# Designing a minibinder for an ECF sigma factor

The target is an RNA polymerase sigma-70 factor of the ECF subfamily, from Alphaproteobacteria.

Target sequence: MAIEEHIPALRRYARALVRDGDWADDLVQDCLERGISRFAQFQPGTNLRTWLFTILHNLHCDTLRRQNRRGVHVPIDDWLDNVQTGAEQPRAMHLRDFRRAFRGLPESDQQILLLIGVEGFSYEEVAQVLNVAVGTVKSRLFRARNRLKTRESEMNTPNATPNREGALAT

Starting binder: MSELLKEILESKNPKEINEVIERFIKEQKDAGLDLDEIADQFDEVADEMRSMLKSGDKRVTEDSLQDVLMRIFPLLEAEQ

Modelled complex:
């Protein structure tokens, strides 16, 4: 079935966006059930991947809306986020530092970075998936990339809050 | 320069970079490495790229380093 071809991308996106692996897998399963149930409504000749990601996005928004109304905690666990930085977290922590910087972005920026940067969607496709204007996609992408550059630069600098005693020079 | 980094730098487009990364992850998993060990290998690649950036090697930019890191963590997380 053509829907099956897109499962790896849907799962990759969901897991990167939703920190709880069980929650991400449930989201993908719900997306697939919805896509199969509505497949007769899919317009042949249009982009199936974009259609499925739109379903996934809408289901994710519904879940967040329900959780916020009921006060349910959104899980924030991260397999790389075990204890905070100990003293001296050397360069072997670069992927973890980058991921933490990414996780500090607004979720809408995370979505755009993943859809464009990882999944290769066009700006117009992302605008459709997220139901926002293309200009919004472009501005959010620009800001998100700049924020990541700033945090990456800060993580590369020993003693990110330098004092003037020369502690940085050692 | 590591062979992984050479393949990344020789890639023409984002799809090829993803394929290189995915192949590397699969090869390391087949060799018995866990996800943390594979992540450490990617940190070594990031360190190489940062060294190239600091030395003025134009094959690496701030943007290209960010793009590689941005691809690695979701591709690695999909393997959980």
């Amino acid at each position: 079935m053509a829907i099956e071809e897109h499962i790896p991308a849907l799962r990759r996106y969901a897991r990167a966006l939703v920190r709880d692996g069980d929650w991400a897998d449930d989201l993908v399963q719900d997306c697939l059930e919805r896509g199969i149930s509505r497949f007769a409504q899919f317009q042949p000749g249009t982009n199936l991947r974009t259609w499925l990601f739109t379903i996934l996005h809408n289901l994710h928004c519904d879940t967040l809306r329900r959780q916020n109304r009921r006060g349910v905690h959104v899980p924030i666990d991260d397999w790389l986020d075990n204890v905070q930085t100990g003293a001296e977290q050397p360069r072997a922590m670069h992927l973890r530092d980058f991921r933490r910087a990414f996780r500090g972005l607004p979720e809408s920026d995370q979505q755009i970075l993943l859809l464009i940067g990882v999944e290769g969607f066009s700006y117009e496709e992302v605008a459709q998936v997220l139901n926002v204007a293309v200009g919004t996609v472009k501005s959010r992408l620009f800001r998100a990339r700049n924020r990541l550059k700033t945090r990456e630069s800060e993580m590369n600098t020993p003693n990110a809050t330098p004092n003037r005693e020369g502690a940085l020079a050692t | 320069m590591s062979e992984l980094l050479k393949e990344i730098l020789e890639s023409k487009n984002p799809k090829e970079i993803n394929e290189v990364i995915e192949r590397f992850i699969k090869e390391q998993k087949d060799a018995g490495l866990d996800l943390d060990e594979i992540a450490d290998q990617f940190d070594e690649v990031a360190d190489e790229m940062r060294s190239m950036l600091k030395s003025g090697d134009k094959r690496v930019t701030e943007d290209s380093l960010q793009d590689v890191l941005m691809r690695i963590f979701p591709l690695l997380e999909a393997e959980q």

All structures and binding outcomes here are computed predictions that only experiments could confirm.

## The binder's fourth helix and its flanks

Q: The binder's Gln66 contacts target Phe98, Leu148 and the Arg145 backbone, while its Met70 sits among target Phe98, Phe102, Leu113, Leu114 and Val118. What does Q66S/M70E do to affinity?

A: It sharply lowers predicted affinity, leaving no reliable model of the complex. Burying a charge in a hydrophobic pocket is probably costly, though the shorter serine may share the blame.

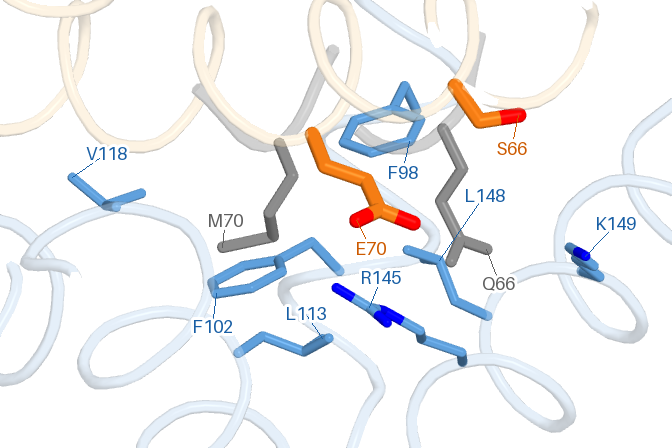
Q66S/M70E near target Phe98, Phe102 and Arg145, with old side chains gray, new ones orange and target residues blue. Throughout, dashed lines are the polar contacts of just the one model drawn; the text follows the consensus of the predictions, so the two can differ.

Q: In the binder, Ser51 has no stable partner, Leu69 rests on target Phe98, and Glu77 engages target Trp79, Arg99 and Arg103. Is S51A/L69Q/E77M worse at binding than the running best?

A: Yes, it is predicted to be worse. The new Gln69 still meets Phe98, but Met77 offers only a backbone hydrogen bond to target Arg15. Lost salt bridges and thinner packing nearby may both contribute.

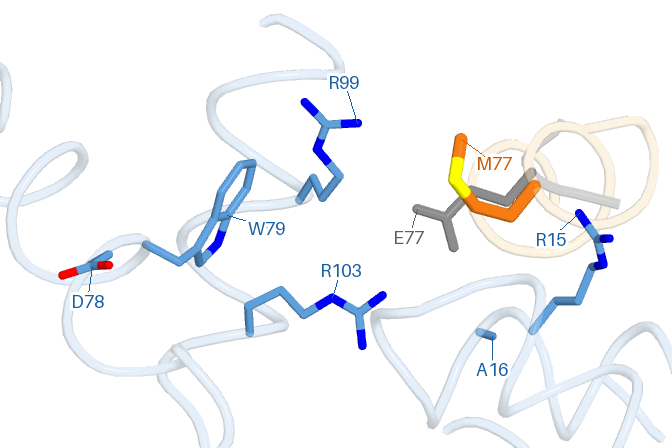
E77M with target Arg15, Trp79, Arg99 and Arg103.

Q: Pro14, in the binder's second helix, makes no lasting target contact. How does P14S rate as a modification?

A: Most likely neutral, by the prediction. The serine only grazes target Ile116, Val118 and Gly120, perhaps too lightly to matter, and is not kept.

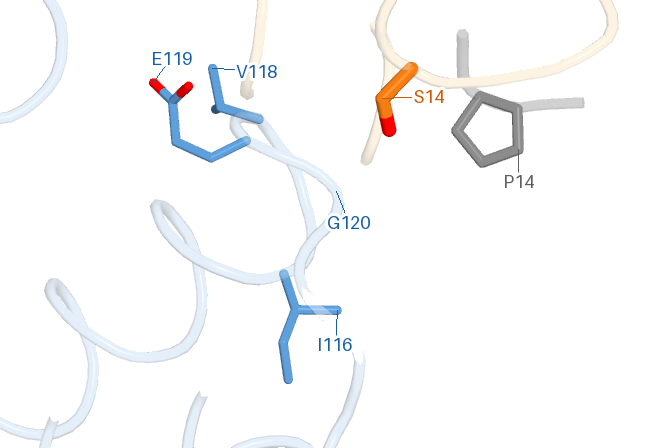
P14S beside target Ile116, Val118 and Gly120.

Q: Binder Glu22 forms a salt bridge with target Arg12, binder Asp67 with target Arg145, and binder Glu77 with target Arg99 and Arg103. After E22F/D67I/E77D, does the design bind more or less avidly?

A: Far less avidly, the prediction suggests. The new Asp77 keeps both bridges but loses target Trp79, while Phe22 and Ile67 find no steady partners. Greasy side chains seem poor substitutes for acids facing arginines, although no mutation is tested alone.

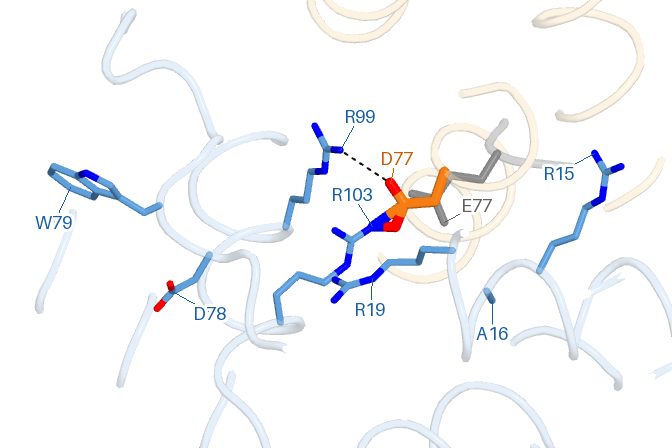
E77D with target Trp79, Arg99 and Arg103.

Q: Binder Asn18 hydrogen-bonds to the target's Val118 backbone, binder Gln66 lies against target Phe98 and Leu148, and the binder's Ala78 backbone bonds to target Arg11. Any binding benefit from N18Q/Q66D/A78S?

A: None; it is a large predicted liability. The new Gln18 only brushes target Arg12 and Val118, and Ser78 leans on that arginine. Binder Asp66 loses the glutamine's contacts and sits near target Glu152, so repulsion may compound the missing hydrogen bonds.

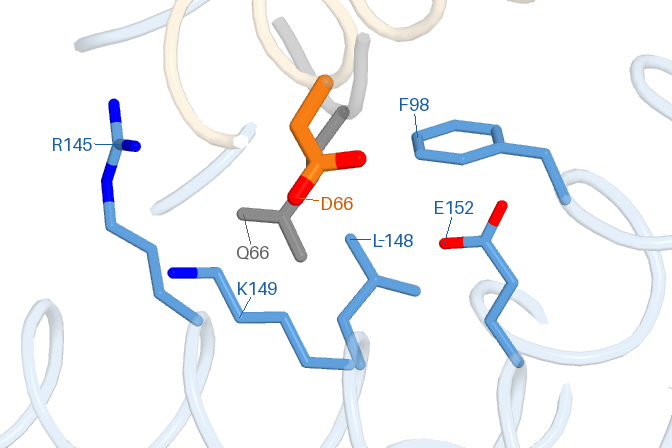
Q66D near target Phe98, Leu148 and Glu152.

## Around the target's Leu95 and Phe98

Q: In the binder's third helix, Ala39 grazes target Leu95, and Asp47 grazes target Arg91 and His94. Binder Leu69 rests on target Phe98. Does A39E/D47H/L69K hurt or help binding?

A: It helps in the prediction, and replaces the starting design as the running best. The new Glu39 and Lys69 both press against Leu95 and form salt bridges, with target Arg99 and Glu152 respectively. Lys69 also keeps Phe98, while binder His47 has no stable contact. Long side chains with charged tips plausibly suit this greasy patch with its charged rim, though the credit cannot be divided yet.

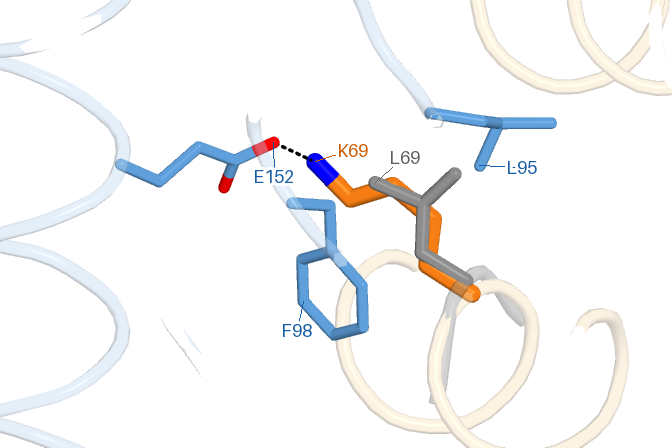
L69K with target Leu95, Phe98 and Glu152.

Q: Binder Lys69 now touches target Leu95, Phe98 and Glu152. What does K69F do to affinity?

A: It lowers the computed affinity. Phenylalanine covers target Met93, Leu95 and Phe98 but cannot pair with Glu152. This single mutation suggests that the lysine's charge is worth more than extra hydrophobic surface.

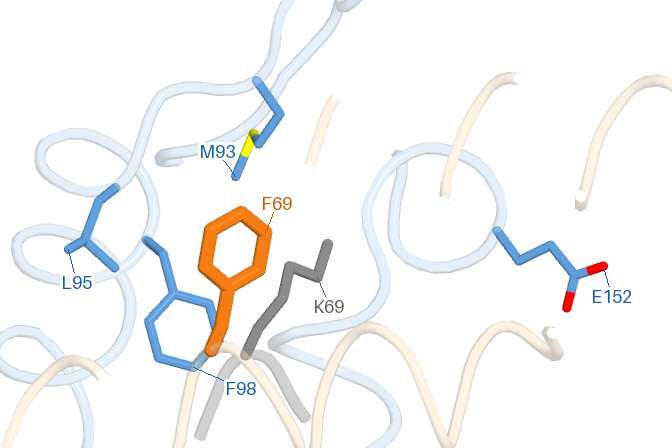
K69F among target Met93, Leu95, Phe98 and Glu152.

Q: Binder Lys69 pairs with target Glu152, binder Arg71 hydrogen-bonds to the target's Gly117 backbone, and the binder's terminal Gln80 skims target Arg15. Does K69H/R71L/Q80D bind worse than the running best?

A: Yes, far worse, as modelled. The new His69 retains only target Phe98, Leu71 trades the hydrogen bond for contact with target Val118, and Asp80 stays peripheral. Losing the salt bridge and hydrogen bond together is a likely cause.

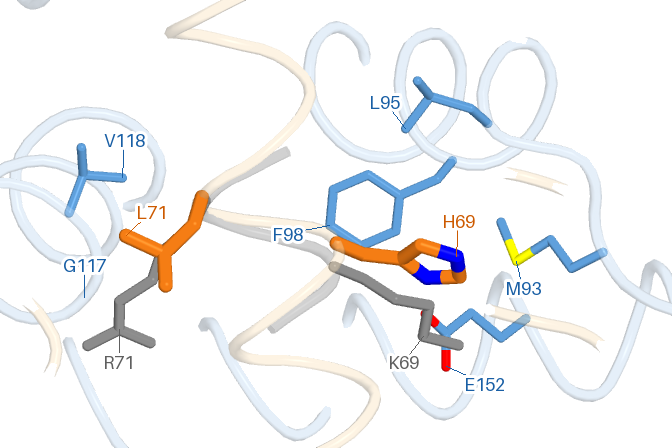
K69H/R71L with target Phe98, Gly117, Val118 and Glu152.

Q: Binder Glu39 and Asp67 pair with target Arg99 and Arg145 respectively, and binder Asp43 hydrogen-bonds to the target's Leu95 backbone. How does E39I/D43L/D67I rate?

A: Most likely very harmful to predicted binding. No dependable bound arrangement emerges, so the new contacts are unknown. Hydrocarbon side chains cannot make any of those polar bonds, which may explain the drop.

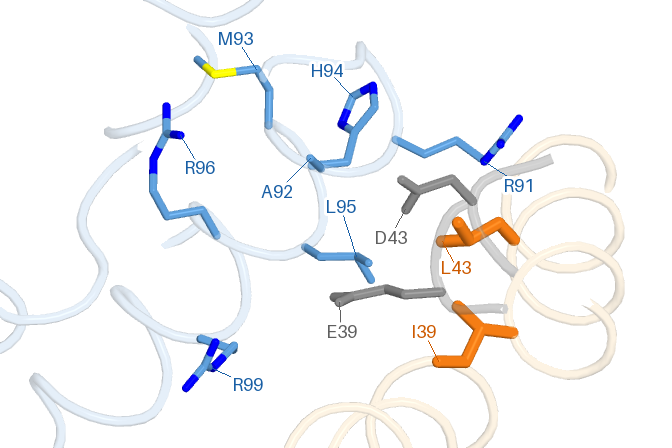
E39I/D43L near target His94, Leu95 and Arg99.

## The hydrophobic pocket and the target's Arg145 helix

Q: Binder Lys69 reaches target Glu152, and binder Met70 occupies the pocket lined by target Phe98, Phe102 and Leu113. After K69M/M70Y, is binding more or less avid?

A: Less avid, it seems from the model. The new Met69 preserves the packing but not the salt bridge. Binder Tyr70 loses target Phe98 and Leu114 and reaches target Gly117 and Leu148. The missing charge, the bulky ring or both could be responsible.

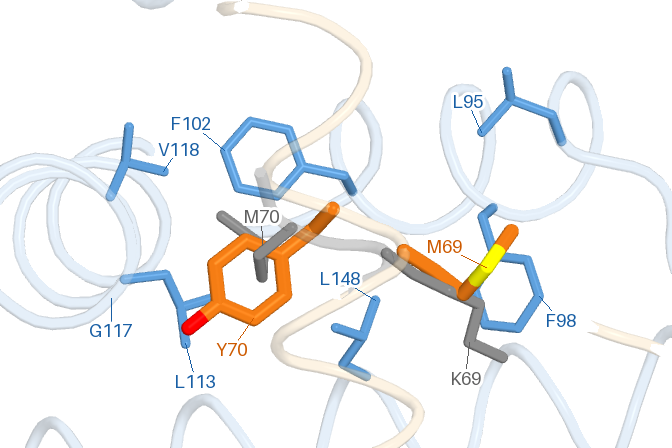
K69M/M70Y with target Leu95, Phe98, Phe102 and Leu148.

Q: Binder Gln66 nestles against target Phe98, Arg145 and Leu148, hydrogen-bonding to the arginine's backbone and side chain. Any benefit from Q66E?

A: None; it is a predicted liability. Glutamate keeps only Phe98. The two side chains are similar in shape, so the amide's neutrality and ability to donate a hydrogen bond probably matter.

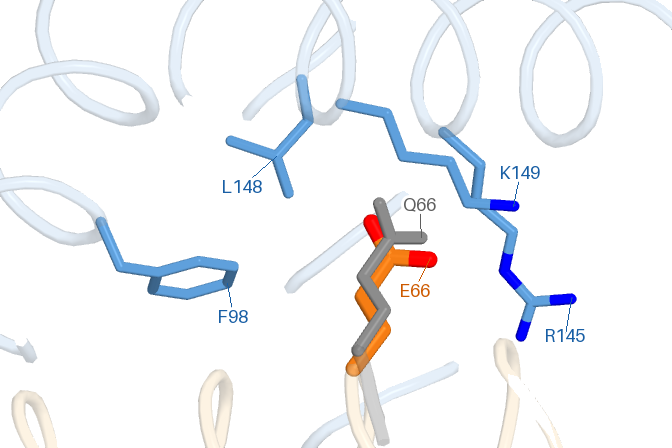
Q66E beside target Phe98, Arg145 and Leu148.

Q: Binder Glu62 makes glancing contact with target Lys149. Does E62Q hurt or help?

A: Neither, in the prediction. Glutamine hydrogen-bonds to Lys149, perhaps just offsetting the lost charge attraction. The running best keeps Glu62.

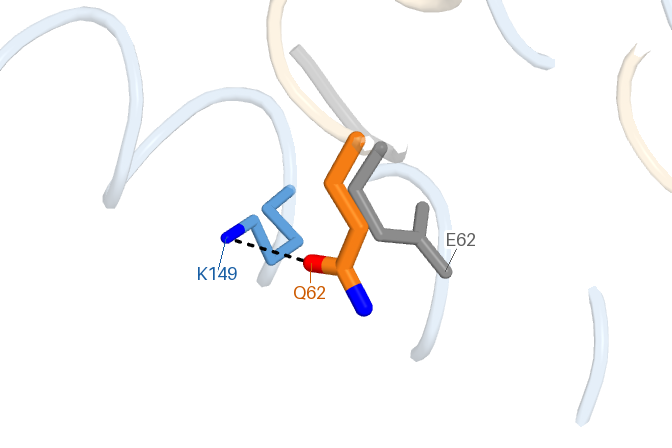
E62Q next to target Lys149.

Q: Binder His47 has no steady partner, while binder Met70 fills the pocket by target Phe98 and Phe102. What does H47D/M70Y do to affinity?

A: It greatly lowers the expected affinity. The new Asp47 also lacks a partner, and Tyr70 hydrogen-bonds to target Arg145 but loses target Phe102 and Leu114. Binder Gln66 gives up a hydrogen bond to Arg145, as in the earlier tyrosine trial, hinting that the ring crowds its neighbors. The contacts do not explain why this drop is larger.

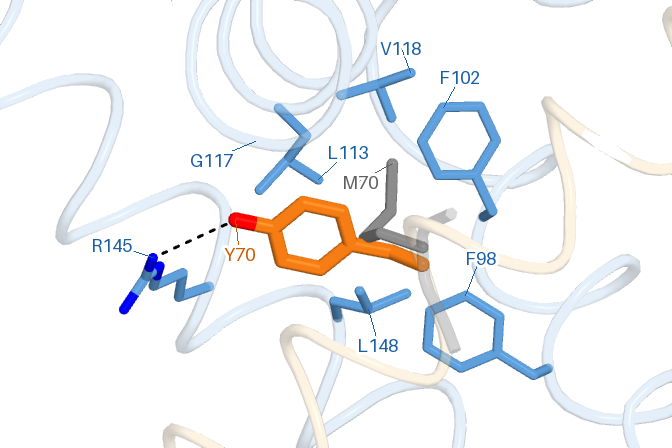
M70Y with target Phe98, Phe102, Val118 and Arg145.

Q: Binder Met70 touches target Phe98, Phe102, Leu113, Leu114 and Val118. Is M70L worse at binding than the running best?

A: No, it is predicted to be better, and it is carried forward. Leucine concentrates on Phe98, Phe102 and Leu113. Its shorter, less flexible side chain may fit more neatly and give up less freedom on binding.

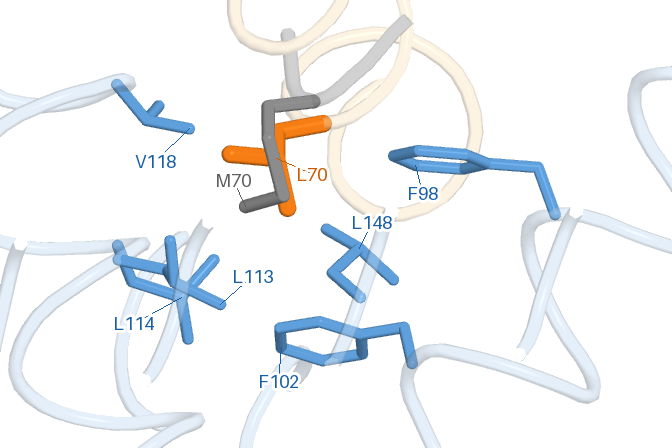
M70L among target Phe98, Phe102 and Leu113.

## Around the target's Phe102 and Arg103

Q: Binder Phe73 lies against target Phe98, Arg99 and Phe102. Binder Glu77 now pairs with target Arg103 and bonds through its backbone to target Arg15. After F73I/E77Q, does the design bind more or less avidly?

A: More avidly, the prediction suggests, so both mutations are kept. The new Ile73 holds both target phenylalanines, and Gln77 hydrogen-bonds to Arg103. A compact side chain may sit better against those rings, but the contacts show no obvious gain, and neither mutation is isolated.

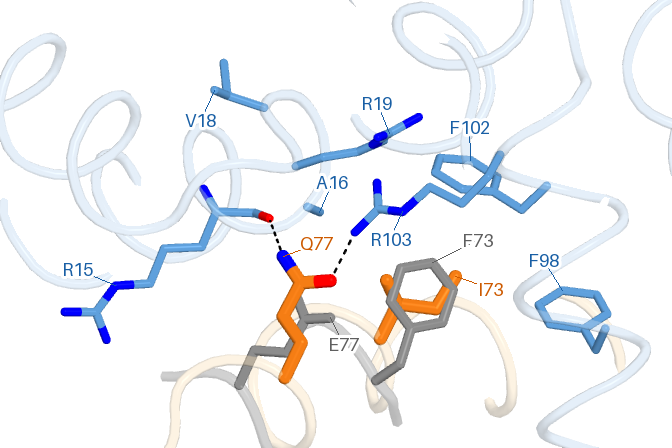
F73I/E77Q with target Phe98, Phe102 and Arg103.

## The whole interface

The best design carries A39E/D47H/L69K/M70L/F73I/E77Q. It is predicted to bind far better than the start, with a confidently modelled interface.

Final binder: MSELLKEILESKNPKEINEVIERFIKEQKDAGLDLDEIEDQFDEVAHEMRSMLKSGDKRVTEDSLQDVKLRIIPLLQAEQ

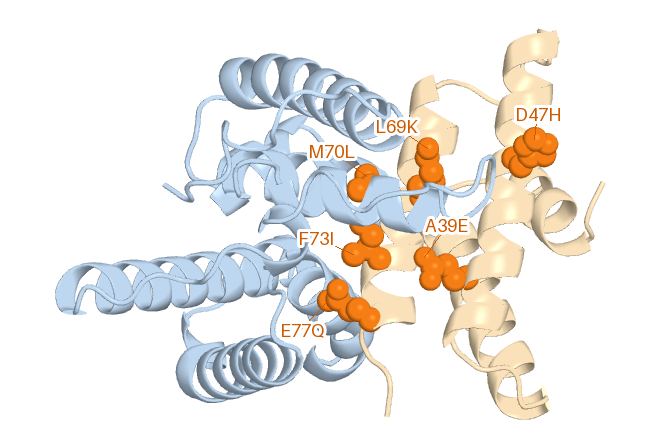
The final complex, with the target pale blue, the binder pale orange and the mutated side chains as orange spheres.

At the center, the predictions favor medium-sized aliphatic side chains, binder Leu70 and Ile73, against target Phe98 and Phe102. Beside them, single mutations support binder Gln66, an amide that bonds to target Arg145, and binder Lys69, which combines packing with a salt bridge to target Glu152.

Around the rim, the favored designs keep acids at binder positions 22, 39 and 67, facing target Arg12, Arg99 and Arg145. Binder Asn18, Asp43 and Arg71 hydrogen-bond to the target's backbone, and binder Gln77 to target Arg103. These preferences rest on combined mutations, so they are less certain individually.

The predictions disfavor designs with glutamate or tyrosine at binder position 70, an acid at 66, a replacement for the lysine at 69, or hydrophobic residues in place of the rim's polar contacts.